# Recognizing a Charged and Nonpolar Surface on a Rho-Binding Antiterminator

A surface that places a carboxylate among nonpolar side chains poses a double problem. Covering the nonpolar groups is favorable, but covering the charge strips away water that a partner must somehow replace. The Rho-binding antiterminator from Chitinophaga presents such a site, built mainly from strands, and the binder here is a nanobody.

Target sequence: MLKNTYIPIDCNYYDRLEAWATLQTHCNILYTNEQGNPVEIAGIIQDLFIVEKVEYMQLTSGEKIRLDALVSVNNIPLPPAEESSCRV

Starting nanobody: QVQLQESGGGLVQPGGSLRLSCAASGFPFSERNMYWVRQAPEKGLEWVSTILAVGGYTYYKESVKGRFTVSRDNAKNTLYLQMNSLKPEDAAQYYCATGNYYDDGRAFAYRGQGTQVTVSS

Backbone model:
Amino acid sequence: MLKNTYIPIDCNYYDRLEAWATLQTHCNILYTNEQGNPVEIAGIIQDLFIVEKVEYMQLTSGEKIRLDALVSVNNIPLPPAEESSCRV
Amino acid sequence: QVQLQESGGGLVQPGGSLRLSCAASGFPFSERNMYWVRQAPEKGLEWVSTILAVGGYTYYKESVKGRFTVSRDNAKNTLYLQMNSLKPEDAAQYYCATGNYYDDGRAFAYRGQGTQVTVSS
Repeated sequence: MLKNTYIPIDCNYYDRLEAWATLQTHCNILYTNEQGNPVEIAGIIQDLFIVEKVEYMQLTSGEKIRLDALVSVNNIPLPPAEESSCRV
Repeated sequence: QVQLQESGGGLVQPGGSLRLSCAASGFPFSERNMYWVRQAPEKGLEWVSTILAVGGYTYYKESVKGRFTVSRDNAKNTLYLQMNSLKPEDAAQYYCATGNYYDDGRAFAYRGQGTQVTVSS
């Protein structure tokens, strides 16, 4: 998460996030903020979207989080990004 | 009630090593992500390392990668930080921490008293 170049997250993980969003599952989200600090937040994923090839989630509370900043959701850690080739 | 107690700090020369410990009680330690943070004089808290509750995945601030190793012993409710190749910029009060999820979303909501690490020739 240290550079401007975005690498899409693992495809199976993206599908997992999409399933949680569809079901309106209450999620525990750990991510790295722009200062490089971990943030733990609870929320419901309202939407997943792409802007200029960067993937985001938006929570119902209004937070917008880059998907490559995620560390874990619902205690399921993100896999390394090099296995997420399905969107290229 | 969450209780965290750090220990293992001390004075070390540049290039030396220290092992910090954090004794935890009052919460289900094995279910919580745990963090090491540090604070130098007149500076804010700086995140150092994360260890997840599930899978034991570890994460490090770039400046400490390869030098610091975080680990946990869930049977002893203890978090560890092995610090090798210490540099003067690592000198700080070190805290173990965990979040509360409910109030502010901060991972460092609960911290102990800290243990001092001093690096000098």

Numbering runs sequentially along each chain, without an antibody scheme. Every structure and binding verdict here comes from prediction, and none from measurement.

At the start, target Glu40 takes hydrogen bonds from binder Asn33 and Tyr35 and pairs its backbone with binder Gly105. Target Pro38 meets binder Tyr35, Trp47, Ala107 and Phe108, while the nanobody's CDR2 loop covers target Val71, Asn75 and Pro77. Each variant is made from the best design so far, called the incumbent, and all swaps are in the binder.

## 1. V54N+G99S

The V54N+G99S variant is classed as affinity-enhancing in prediction. In CDR2, Val54 rests against target Asn75, whereas Asn54 finds no lasting partner. In CDR3, Gly99 only grazes target Glu40, while Ser99 packs against it and forms a hydrogen bond. A small side chain beside the glutamate plausibly helps, although the two swaps cannot be judged separately. Both are carried forward.

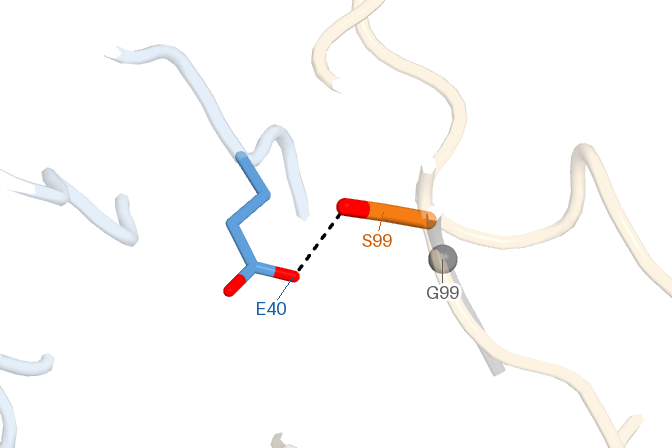
G99S beside target Glu40, with the old side chain gray, the new one orange and the target's residues blue. Here and below, any dashes link polar atoms that lie close in one sampled model; the discussion ignores those that don't recur across predictions.

## 2. L52P+Y102F

L52P+Y102F against the incumbent: predicted binding is much weaker. Binder Leu52 lies on target Pro77, and binder Tyr102 has no consistent contact. The variant cannot be placed reliably on the target. Proline shortens the nonpolar reach and constrains the CDR2 backbone, making it the likelier cause, and the incumbent stands.

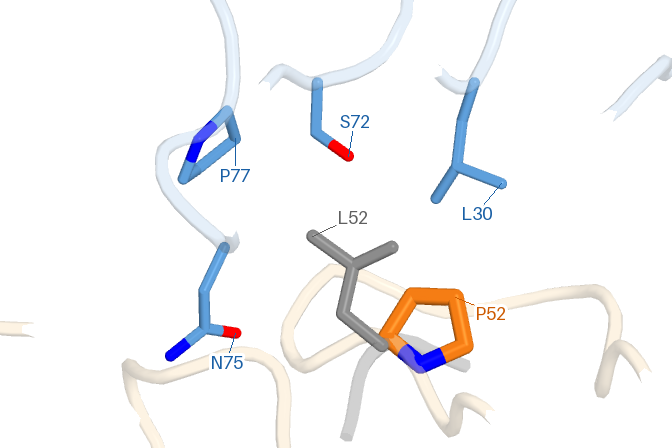
L52P with target Leu30, Ser72, Asn75 and Pro77.

## 3. N33T+L52I

The N33T+L52I variant is expected to bind far less tightly than the incumbent. Beforehand, Asn33 hydrogen-bonds to target Glu40 and Leu52 covers target Pro77; afterward, no dependable complex emerges. Both swaps preserve general character but branch the side chain closer to the backbone, suggesting that shape and reach matter at one or both positions.

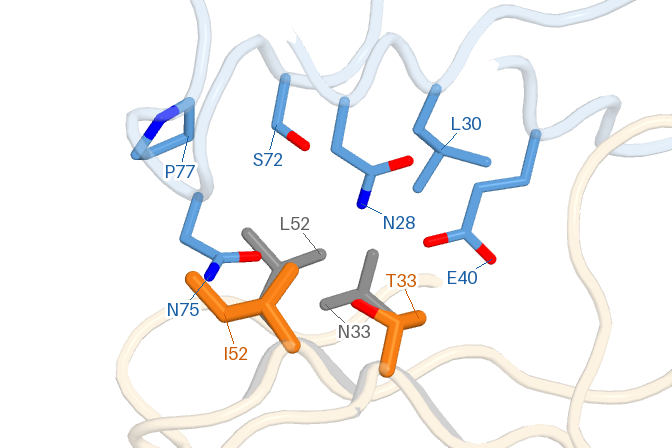
N33T+L52I laid onto the earlier design's pose, near target Leu30, Glu40 and Pro77.

## 4. F29I+S99G

For F29I+S99G, the computed classification is strongly affinity-reducing. Glycine removes the side chain that packs and hydrogen-bonds with target Glu40, and the binding mode becomes uncertain. The starting design also has Gly99, however, so that loss may be only part of the story. Binder Phe29 makes no regular target contact but could support the fold of CDR1.

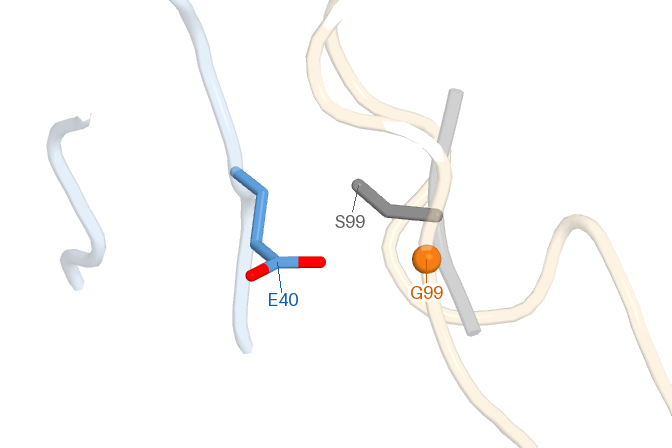
S99G beside target Glu40.

## 5. R106N

Compared with the incumbent, R106N gives stronger predicted binding. Neither Arg106 nor Asn106 holds a steady contact with the target, so contacts do not explain the gain. Replacing a long cation with a short neutral amide might influence CDR3 between binder Gly105 and Ala107, but this is conjecture. Asn106 joins the incumbent.

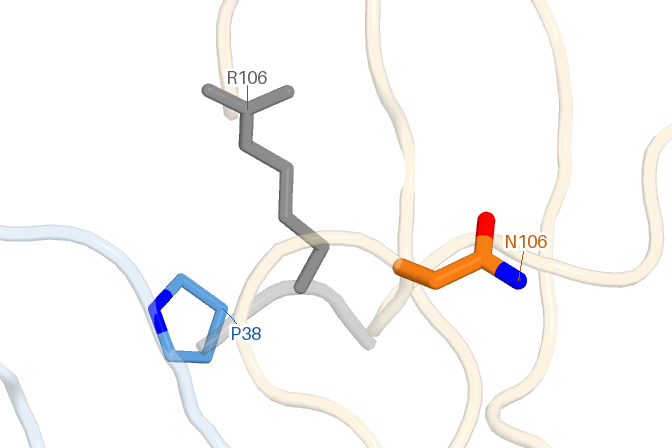
R106N with target Pro38.

## 6. F29V+A53G

The F29V+A53G variant is modelled as binding much less tightly than the incumbent. Binder position 29 has no stable contact before or after, and Gly53 gives up alanine's light touch on target Asn75. Binder Asn54 gains packing on Asn75 and a hydrogen bond to its backbone, yet these do not rescue the design. Smaller side chains may leave CDR1 or CDR2 less well supported.

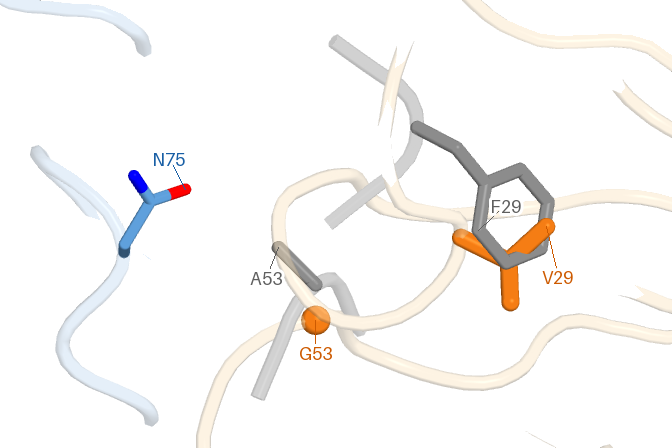
F29V+A53G with target Asn75.

## 7. T50W+Y101L

Prediction classes T50W+Y101L as sharply affinity-reducing. Thr50 just reaches target Leu30 and Pro38, whereas Trp50 packs on both and on target Val71; binder Trp47 also gains target Asn37. Leu101 keeps tyrosine's contact with target Asn28 but loses that with Glu40. Added nonpolar contact is evidently insufficient, perhaps because the bulky indole shifts the fit or because the glutamate loses its aromatic neighbor.

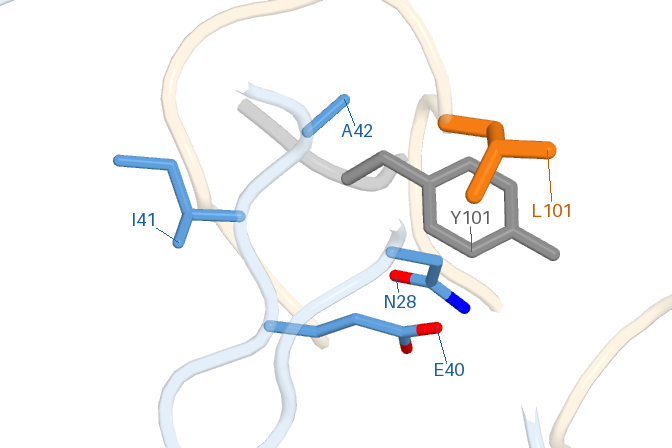
Y101L with target Asn28, Glu40, Ile41 and Ala42.

## 8. Y59E+Y101R

Y59E+Y101R against the incumbent: far weaker, as computed. Tyr59 packs against target Val71, and Tyr101 against target Asn28 and Glu40. With both rings replaced by charged groups, no trustworthy arrangement is found. Glutamate is probably a poor cover for valine, and any attraction between the new arginine and target Glu40 fails to save the pair.

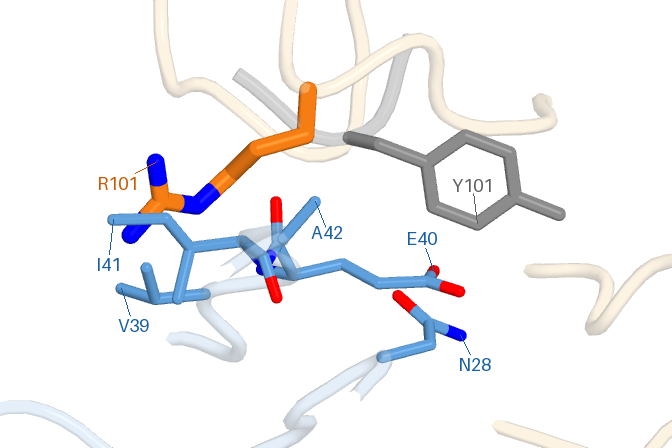
Y101R laid onto the earlier design's pose, near target Asn28, Glu40 and Ala42.

## 9. S99A+Y102G

The S99A+Y102G variant may well bind more tightly than the incumbent, according to prediction. By this stage Ser99 packs on target Glu40 without a hydrogen bond, and Ala99 preserves that packing, so the hydroxyl appears dispensable. Where Tyr102 has no settled contact, Gly102 forms a backbone hydrogen bond with the backbone of target Ala42.

Glycine's conformational freedom may let CDR3 lie along the target strand, extending the pairing between binder Gly105 and target Glu40. Neither swap is tested alone, and both are carried forward.

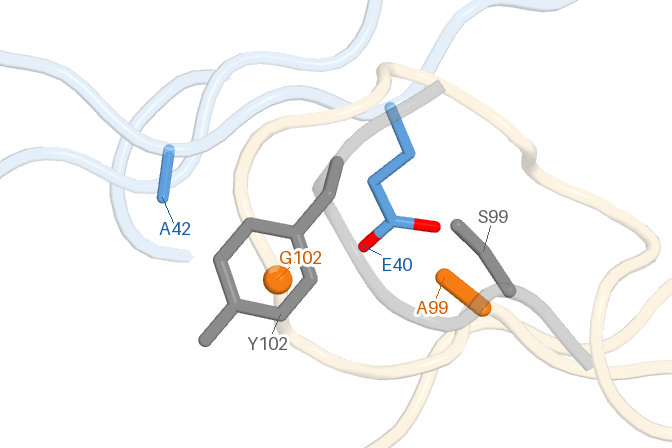
S99A+Y102G with target Glu40 and Ala42.

## 10. L52Q+A107N

For L52Q+A107N, the predicted classification is strongly affinity-reducing. In the incumbent, Leu52 sits against target Ser72 and Pro77, and Ala107 against target Pro38. The variant has no well-defined placement. Each swap brings an amide to a proline ring, which offers it no hydrogen bond, so the cost of shedding water may go unpaid.

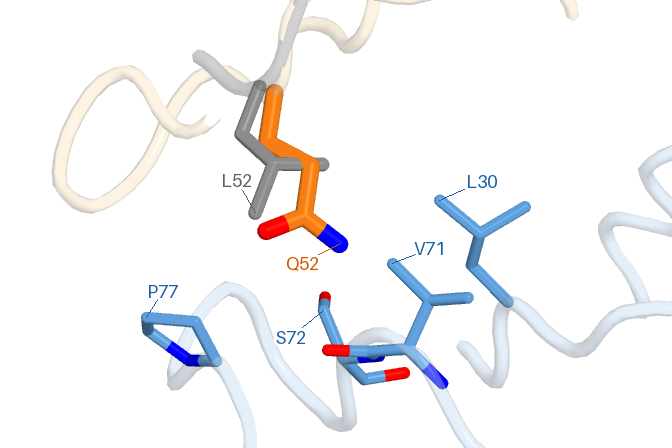
L52Q laid onto the earlier design's pose, near target Leu30, Val71, Ser72 and Pro77.

## 11. A107L+F108A

Set against the incumbent, A107L+F108A is predicted to be much weaker. Leu107 still meets target Pro38, but Ala108 loses the contact that phenylalanine makes there. Binder Tyr35 also leaves Pro38, and both CDR3 backbone bonds, to target Glu40 and Ala42, disappear. Moving bulk from position 108 to 107 seems to unseat the loop.

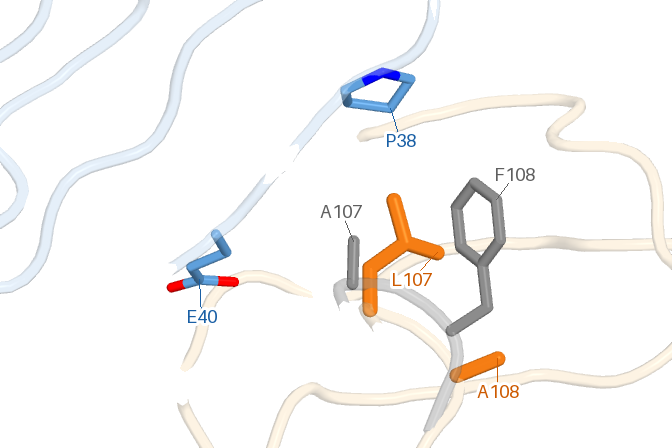
A107L+F108A with target Pro38 and Glu40.

## 12. N33S

Taken alone, N33S is expected to bind far less tightly than the incumbent. Asn33 packs on target Glu40 and hydrogen-bonds to it, while Ser33 only brushes target Leu30 and Glu40. The bond between binder Gly102 and target Ala42 also goes. This single swap isolates the value of Asn33: serine can donate a hydrogen bond, but is apparently too short to do so here.

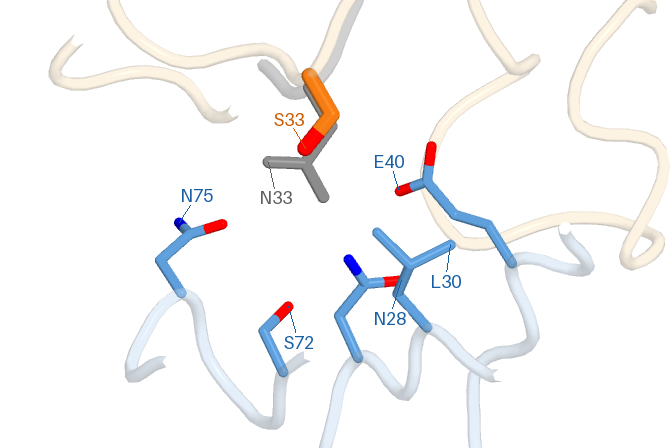
N33S with target Asn28, Leu30, Glu40, Ser72 and Asn75.

## 13. D103N+G105F

D103N+G105F is computed to be severely affinity-reducing. Asp103 makes only glancing contact with target Ile41 and Ala42, whereas Gly105 pairs with the backbone of target Glu40. No convincing complex is obtained for the variant. A phenyl ring could obstruct that close approach of backbones, though the lost charge at binder position 103 may also contribute.

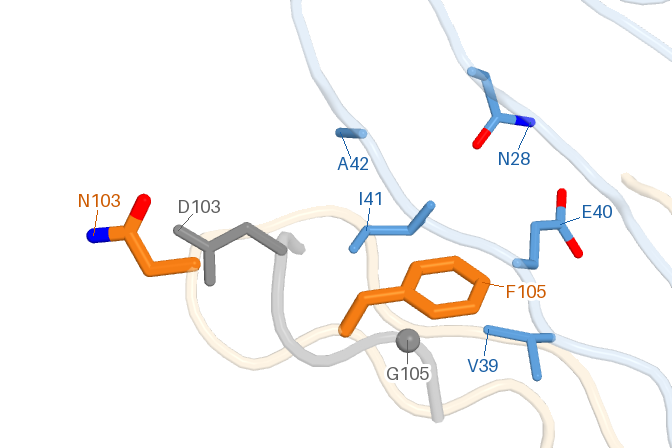
D103N+G105F laid onto the earlier design's pose, near target Val39, Glu40, Ile41 and Ala42.

## 14. E31Q+N106M

E31Q+N106M against the incumbent: weaker in prediction. Both positions stay peripheral, with 31 skimming target Asn75 and 106 skimming target Glu40 before and after. Binder Gly102 loses its backbone bond to target Ala42. The local contacts offer no explanation, although an indirect shift in CDR3 is possible.

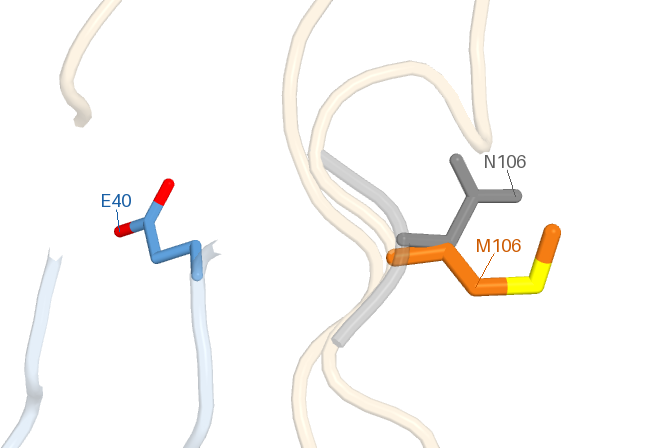
N106M beside target Glu40.

## 15. Y57R+A107L

The Y57R+A107L variant is predicted to hold the target much less tightly than the incumbent. Tyr57 covers target Pro77 and Ala107 fits against target Pro38, but the variant's position is unresolved. Aromatic faces suit proline rings, so arginine may be a poor substitute, while leucine may crowd a space suited to a methyl group.

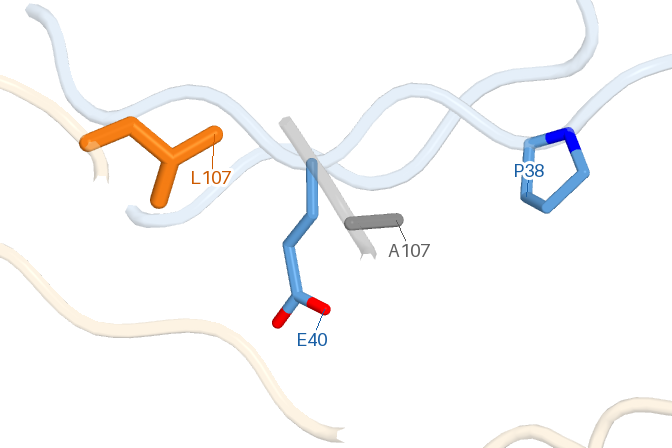
A107L laid onto the earlier design's pose, near target Pro38 and Glu40.

## 16. Y35F+N106K

For Y35F+N106K, the modelled effect is strongly affinity-reducing. Phe35 retains the packing on target Leu30 and Pro38 but lacks the hydroxyl that bonds to target Glu40. Lys106, like asparagine, hardly reaches Glu40, and binder Gly102 loses its bond to target Ala42. Depriving the carboxylate of a donor is the most direct explanation, although the lysine's share is unknown.

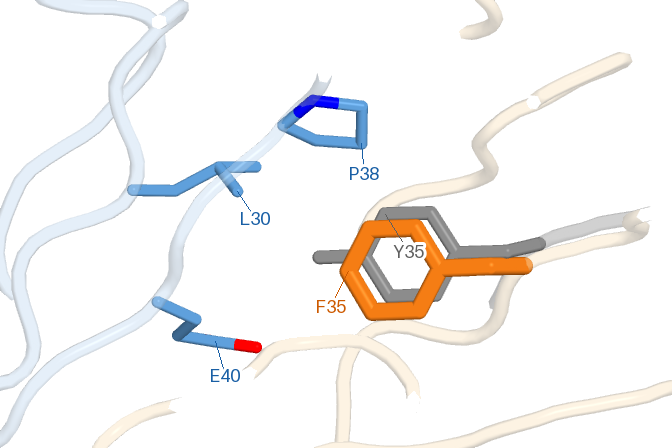
Y35F with target Leu30, Pro38 and Glu40.

## 17. A107G

Relative to the incumbent, A107G gives far weaker computed binding. Alanine's packing on target Pro38 gives way to faint contacts with target Pro38, Val39 and Glu40. Binder Tyr35 gains packing on Glu40, but binder Gly102 and Gly105 both lose their backbone bonds. One methyl group thus appears to help seat CDR3, through packing, reduced flexibility or both.

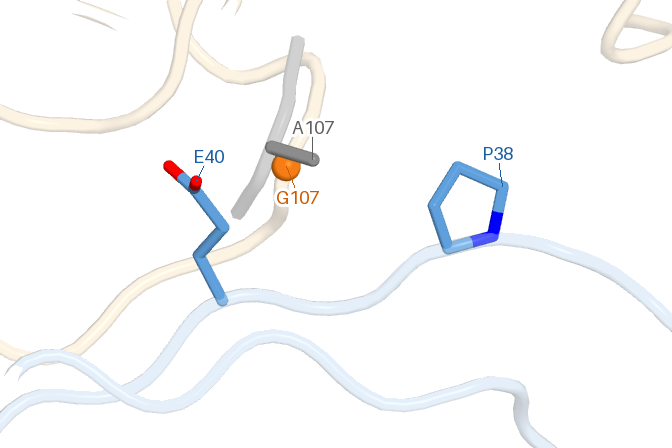
A107G with target Pro38 and Glu40.

## 18. E31V+F108W

The E31V+F108W variant may well bind less tightly than the incumbent, by prediction. Position 31 keeps its marginal contact with target Asn75. Trp108 retains phenylalanine's packing on target Pro38 and adds target Asn37, but binder Gly105 loses its backbone bond to target Glu40. The larger ring may gain surface at the expense of loop alignment, though it is not tested alone.

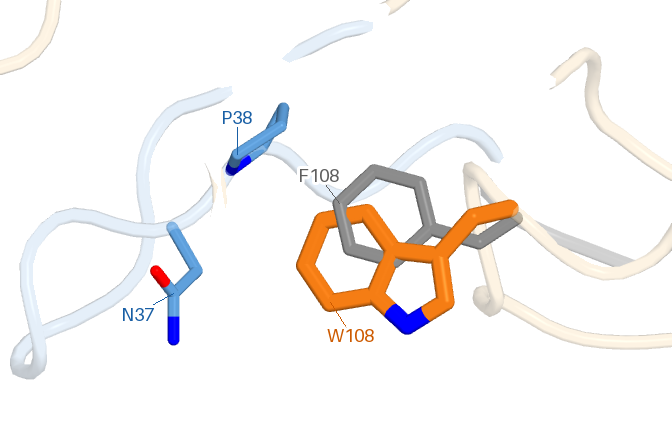
F108W with target Asn37 and Pro38.

## The resulting design and the site's preferences

The best design overall is variant 9, which carries V54N+G99A+Y102G+R106N relative to the start. It ranks far above the starting nanobody in predicted binding, and its interface is modelled with moderate confidence.

Final sequence: QVQLQESGGGLVQPGGSLRLSCAASGFPFSERNMYWVRQAPEKGLEWVSTILANGGYTYYKESVKGRFTVSRDNAKNTLYLQMNSLKPEDAAQYYCATANYGDDGNAFAYRGQGTQVTVSS

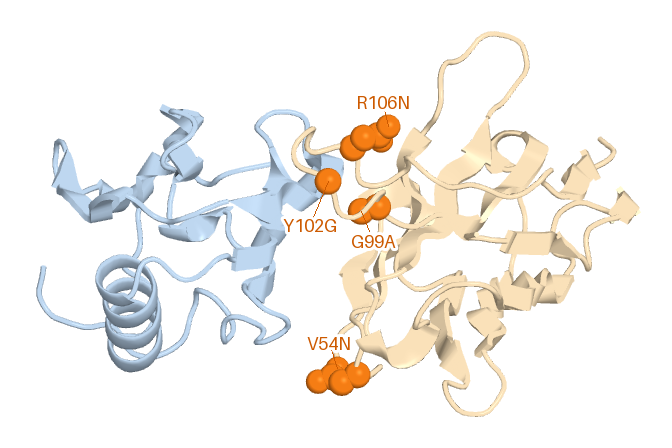
The whole final complex, with the target pale blue, the binder pale orange and the side chains that differ from the start as orange spheres.

The predictions favor a binder that supplies target Glu40 with hydrogen-bond donors of suitable reach, Asn33 and Tyr35, and a small packing neighbor at position 99. They also favor glycines at binder positions 102 and 105, whose backbones pair with target Ala42 and Glu40. At binder position 106, asparagine is preferred to arginine for reasons the contacts leave open.

Around this polar center, the favored contacts are largely nonpolar. Binder Tyr35, Trp47, Ala107 and Phe108 surround target Pro38, binder Leu52 and Tyr57 cover target Pro77, and binder Tyr59 rests on target Val71. Among the contact residues, the evidence is cleanest for Asn33 and Ala107, each changed alone; the rest depends on paired swaps or modelled contacts.

The predictions argue against shortening or removing the donors to the glutamate, putting amides or charges in place of the nonpolar contacts, and changing the size of Ala107. Extra bulk calls for caution even when it adds contacts, especially if it disturbs the pairing of CDR3 with the target strand.